# Editing a minibinder against dihydroxy-acid dehydratase

The starting design is a 64-residue minibinder that meets a Rhodobacterales dihydroxy-acid dehydratase mainly through its first strand and second helix.

Target sequence: MRIWLAPILALCLSGCLQLGGGTSPVPVLREAELAGGNVVLRPPSGYCVDAGSVVNRAQGGFALIGSCASLSGDTSGVFVEPAIITISASPIGEGGVSTDSRDFQQALGRGRILRAINREGLALLQVEGGSTVPPKADPRHWRGLMTVGDTVLGLALYGAPDSAMVSDRGMRFMLDLVDAIRRDSPAR

Starting binder: MKEVLLTLVLTQKQFDKLMKSGLVDNYNPVNIPHLGVPFVSVAVSPKKAKEISEFVDDLEEKEK

This is the structural model for those sequences.
């Protein structure tokens, strides 16, 4: 009954996938917590957490990150390319989590894998197409899978057609975000 | 068997079809966090994740 309106409104707000704003401003945060505080998100400079998107559950959650200007409507700060980043968090089951990029790319269905990057506890993929690309976004996007203590995070980054955020700048953004999450989250 | 975390951006129609498929019910601990929301995350084996993502890919509801 009531919940359909909230998701639709959130999509409309997140529909800053025109990726330059034009929707009502929303509250933003420079920091958010997931997994009961076991995961701390502090986006790179110029990017903010959409405060209304934050779901903080004891062992999981969800948050959306966008450019601070696009989310807040305040363009007086540092300009960054618009992007939508989603962070999903879930507890690691008894079987464990694979952060092998080969396993992760298998999971992405028919999306075409353009690049695969492996680091300890992180798989990062550049993907083209598949069922997970929002309307009007570039079909290329980044996906990450990482562990933080007993939590697994699924990351995704989407951008406007031909944005540098869907290619090399997006790669650096994702690596910087991953590093910040590891640095800022409580010990394992 | 090790798992991955699969996150999908869905239309409401795709979400409804996915929920009716029974593919996700095996992993309800994810607690589809916002009932009917277009973002779905599941922690499943890579094989199960492939099955889910291909099911969604084969739906015609993507507006591109």

Every structure and change in binding described here comes from computation, with nothing measured.

The binder's K2 and E3 lie along the target's G96–S98 loop. Binder V4 rests on target D103 and L145, binder L5 on target strands around S88 and V152, and binder F39 on target F62. The binder's second helix runs from target Q106 and A107 to R110 and S131. Each variant is made from, and compared with, the current lead.

## 1. L35M

What happens when the binder's loop residue L35 becomes methionine?

Result: The edit is predicted to be neutral and is not kept. Leucine has no steady target contact, whereas the more flexible methionine reaches target L19, G20 and L64. Binder P29 also gains a backbone hydrogen bond to target R57. Extra contacts need not improve a design.

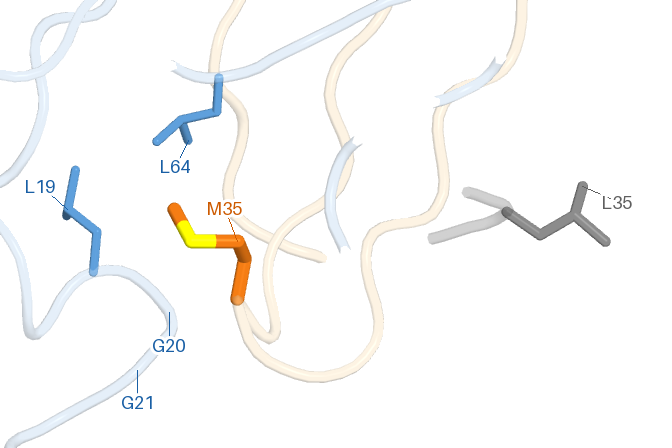
L35M near target L19, G20 and L64, with the old binder overlaid on the new pose: old side chain gray, new orange, target residues blue. Each close-up shows one of several predicted models, with close polar atoms joined by dashes; the description keeps to bonds found in a majority of the models.

## 2. K2L and D58P

How does the binder fare with leucine at loop position 2 and proline at helix position 58?

Result: Predicted affinity falls, and both edits are dropped. Leucine keeps lysine's contacts with target G96–S98. Proline gives up aspartate's salt bridge to target R110, and binder D57's hydrogen bonding to that residue rearranges. Lost charge pairing or helix strain could be responsible, but neither edit is isolated.

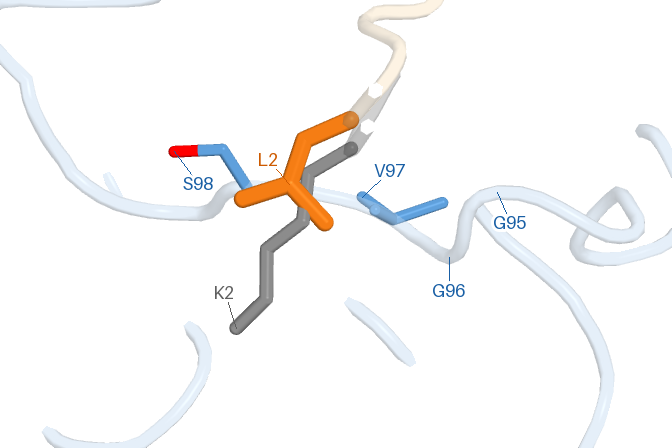
K2L beside target G95–S98.

## 3. N28Q and H34R

What follows from glutamine in the binder's second strand together with arginine in the loop after it?

Result: This variant is a better predicted binder and becomes the current lead. Neither residue at position 28 touches the target consistently, nor does H34. The long, positive R34 forms a salt bridge with target D50 and leans on target L71. That pairing plausibly helps, though the credit belongs to the edits together.

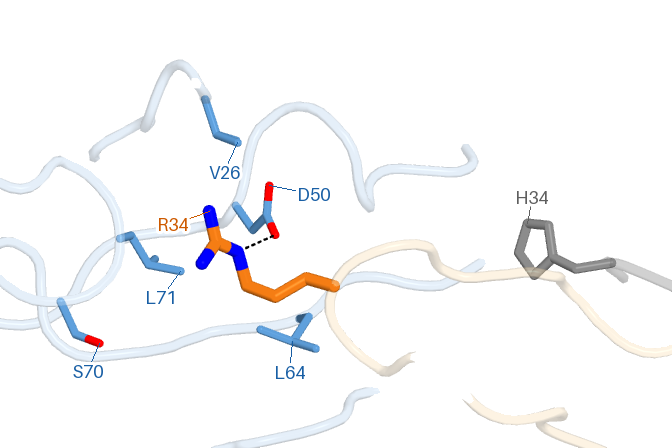
H34R near target D50 and L71, with the old binder overlaid on the new pose.

## 4. F39M

Can methionine stand in for F39 in the binder's third strand?

Result: The modelled interaction gets weaker, so F39 stays. Its ring lies against target F62, T86 and S88, while methionine misses S88. Binder V4 and L6 also lose packing. A broad aromatic ring probably covers this surface better than a narrow, flexible chain.

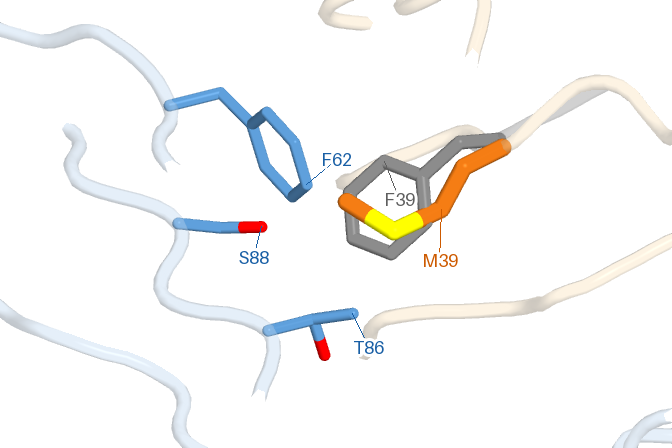
F39M against target F62, T86 and S88.

## 5. K2L and V4N

What if leucine at binder position 2 accompanies asparagine in the first strand?

Result: Predicted affinity falls sharply, and the pair is discarded. The pose shifts, L2 no longer reaches target G96, and binder E3 loses its backbone hydrogen bond to target S98. V4 touches target D103, F104 and L145, whereas N4 touches F104 and A107. A polar amide may suit this largely hydrophobic spot poorly, but K2L could contribute too.

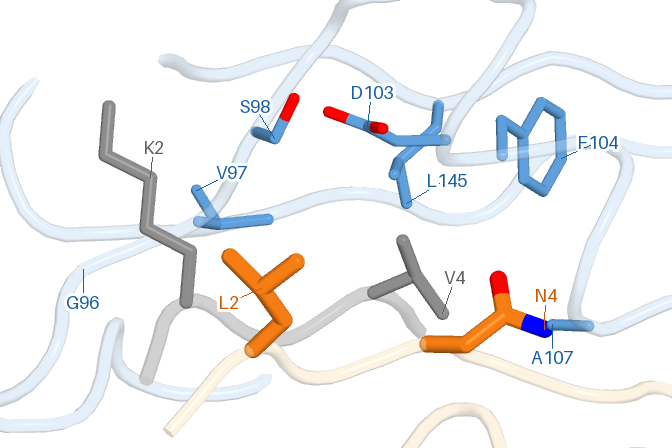
K2L and V4N near target G96–S98, D103, F104, A107 and L145.

## 6. E60K

What does reversing the charge at position 60 of the binder's second helix do?

Result: The edit is predicted to be deleterious, and E60 remains. Glutamate has no lasting target contact; lysine touches target S131 and hydrogen-bonds to its backbone. However, binder E54 loses its salt bridge to target R110, and binder D57 leaves target G130. The added positive charge may unsettle the acidic residues facing R110.

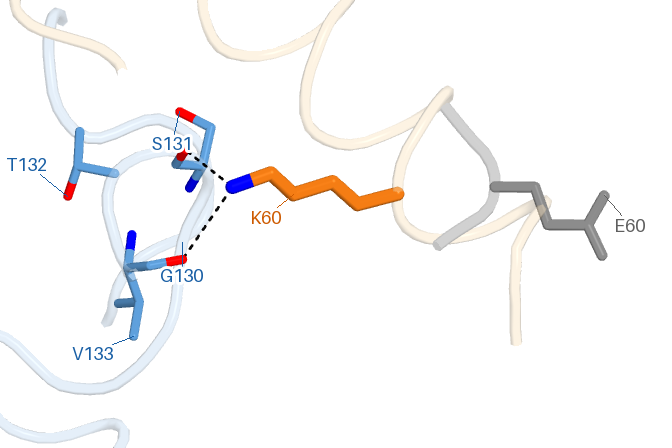
E60K beside target G130–V133.

## 7. D57Y

How does tyrosine compare with aspartate at position 57 of that helix?

Result: The variant is a far poorer predicted binder and is set aside. D57 nestles against target R110, G130 and S131, hydrogen-bonding to the backbones of R110 and S131 and to the serine side chain. With tyrosine, no reliable pose emerges. A bulky ring probably cannot replace a compact carboxylate here.

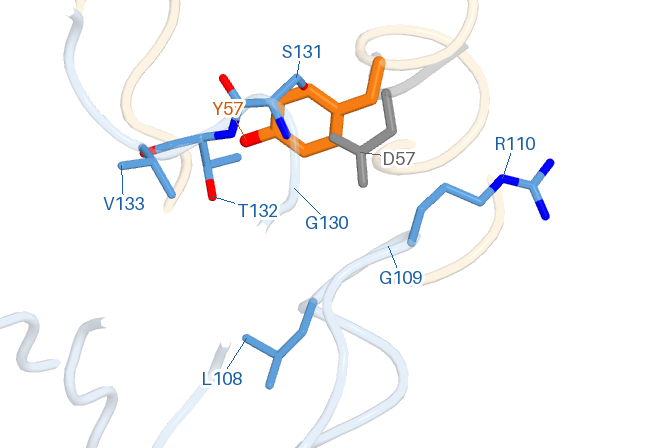
D57Y near target R110, G130 and S131, with the variant overlaid on the earlier design's pose.

## 8. A49L

What comes of enlarging A49, in the binder's second helix, to leucine?

Result: The modelled interaction gets much weaker, so alanine stays. Both residues touch target A107, but with leucine, binder L6 moves from that residue to target L108 and R143, and binder R34 leaves target L71. The rearrangement suggests there is too little room for a large side chain.

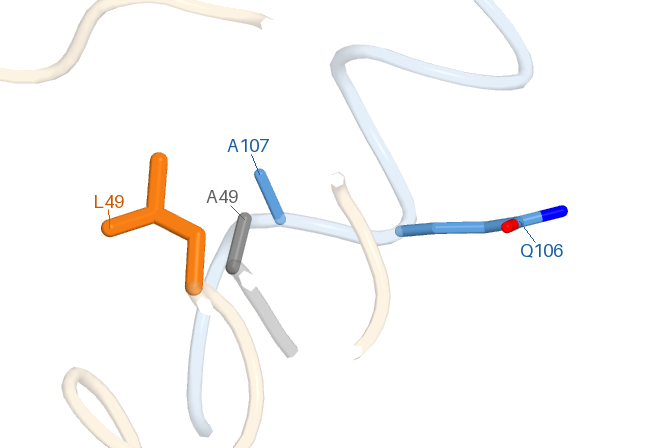
A49L facing target Q106 and A107.

## 9. L5I

Does it matter whether the binder's first strand has leucine or isoleucine at position 5?

Result: Predicted affinity falls, and L5 is retained. Both touch target S88, V152 and L153, but isoleucine trades target S90 for L145 and G154. Binder V4 and L6 lose packing as well. Branching nearer the backbone may seat the strand less well.

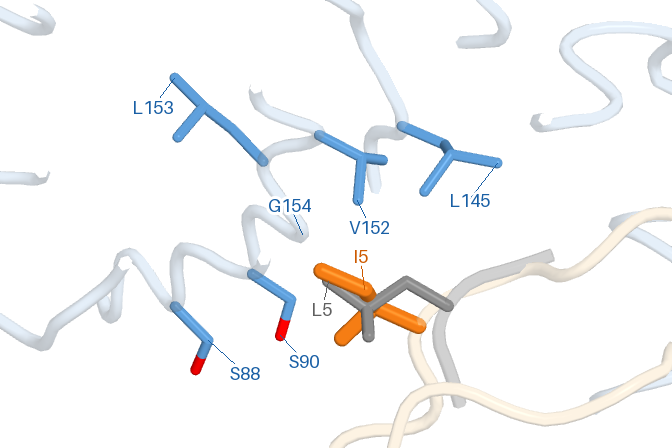
L5I among target S88, S90, L145 and V152–G154.

## 10. K2F

What is the effect of phenylalanine at binder loop position 2?

Result: This is a poorer predicted binder, so lysine stays. Both side chains lie against target G96, V97 and S98, leaving the outcome unexplained by the contacts.

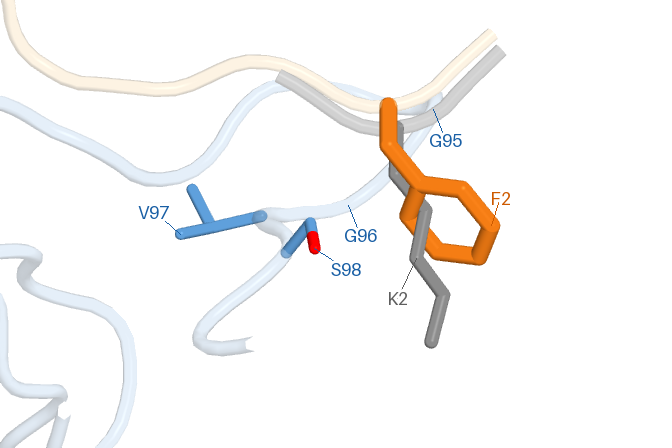
K2F beside target G95–S98.

## 11. L8I

How does a leucine-to-isoleucine swap play out at position 8 of the binder's first strand?

Result: Predicted affinity is essentially unchanged, and the edit is not adopted. Leucine rests on target T132, which isoleucine only grazes, while binder S53 gains contact with target A107. Side-chain shape seems to matter less here than at position 5.

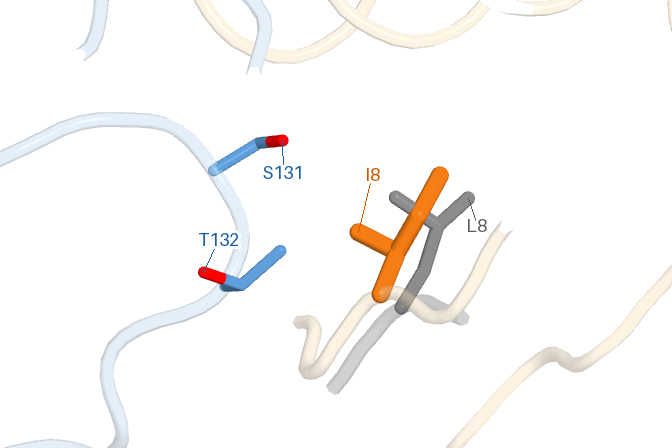
L8I near target S131 and T132.

## 12. P38N

What happens when asparagine replaces proline in the binder's third strand?

Result: The edit is predicted to be beneficial and joins the current lead. Neither residue maintains a target contact. Elsewhere, binder T7 swaps a hydrogen bond with target R143 for one with S88, binder S53 bonds to the backbone of target A107, and binder L6 and I32 lose some packing. Replacing proline restores a backbone NH and may let the strand settle, an indirect effect that the contacts cannot confirm.

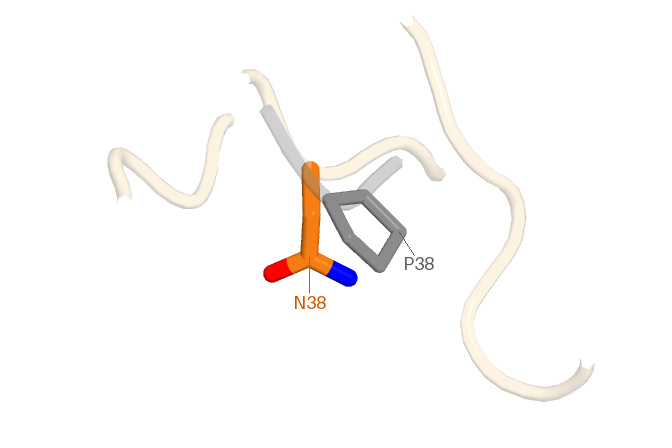
P38N, with no target residue close enough to draw.

## 13. P29E

And what of glutamate in place of proline in the binder's second strand?

Result: The modelled interaction gets stronger, and this variant becomes the current lead. Position 29 has no persistent target contact before or after. Its neighbour Q28, however, now touches target G61 and hydrogen-bonds to its backbone. A freer strand may position that glutamine better.

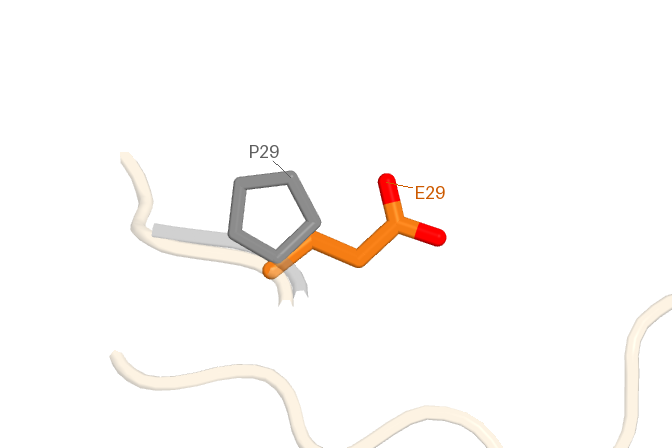
P29E, with no target residue near enough to show.

## 14. R34Y

How does tyrosine compare with the arginine now at binder loop position 34?

Result: The edit is predicted to be neutral, so R34 remains. The salt bridge to target D50 gives way to a hydrogen bond, with tyrosine packing against target T23 and D50. These contacts may compensate for the lost charge.

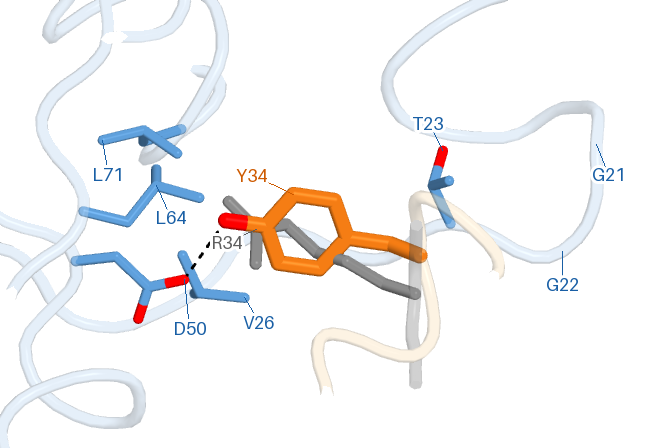
R34Y near target T23 and D50.

## 15. D57Y

What does tyrosine at binder helix position 57 do now that P38N and P29E are present?

Result: Predicted affinity falls steeply, and aspartate is kept. The pose shifts: in place of D57's contacts with target R110, G130 and S131, tyrosine lies against target R57, G60, G61 and A89, hydrogen-bonding to A89's backbone. As in trial 7, the original site appears unable to accommodate it.

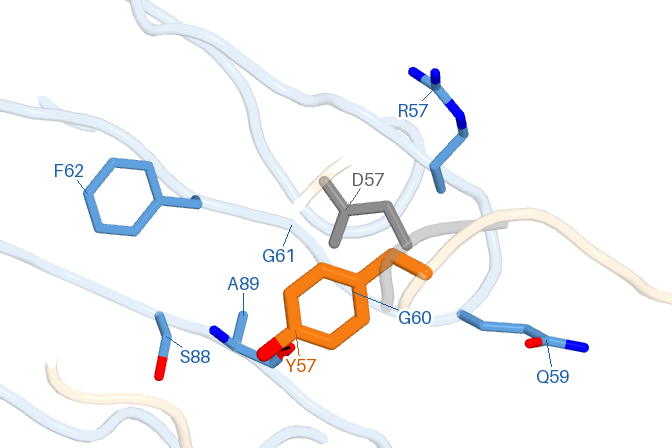
D57Y near target R57, G60, G61 and A89, with the old binder overlaid on the new pose.

## What this target wants

The best design carries N28Q, P29E, H34R and P38N. It is a far better predicted binder than the start, with a confidently modelled interface.

Final binder: MKEVLLTLVLTQKQFDKLMKSGLVDNYQEVNIPRLGVNFVSVAVSPKKAKEISEFVDDLEEKEK

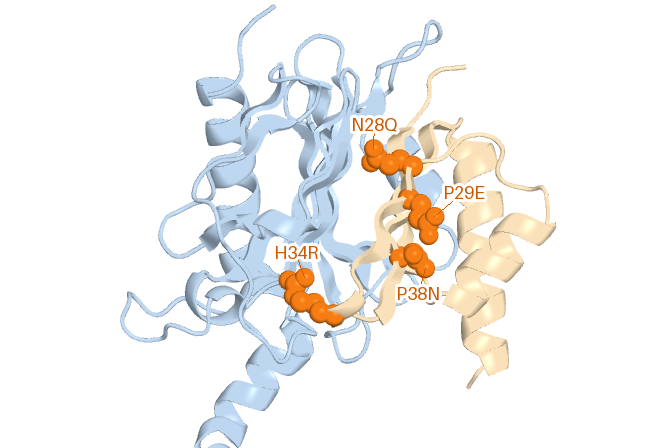
The final complex, with the target pale blue, the binder pale orange and side chains that differ from the start as orange spheres.

On the binder's helix, the predictions favor a small A49 against target A107 and a compact, acidic D57 at the target's R110 and S131 backbones. Binder E54 and D58 also face R110. On the binder's strands, they favor leucine at 5, an aromatic ring at 39 against target F62 and, less certainly, a hydrophobic residue at 4. Lysine is preferred to phenylalanine at binder position 2.

Arginine and tyrosine serve about equally at binder position 34, each pairing with target D50. Binder positions 29 and 38 do better with glutamate and asparagine than with proline, despite lacking steady target contacts.

The changes to avoid in the binder are bulk at 49 or 57, lysine at 60 and, tentatively, proline at 58.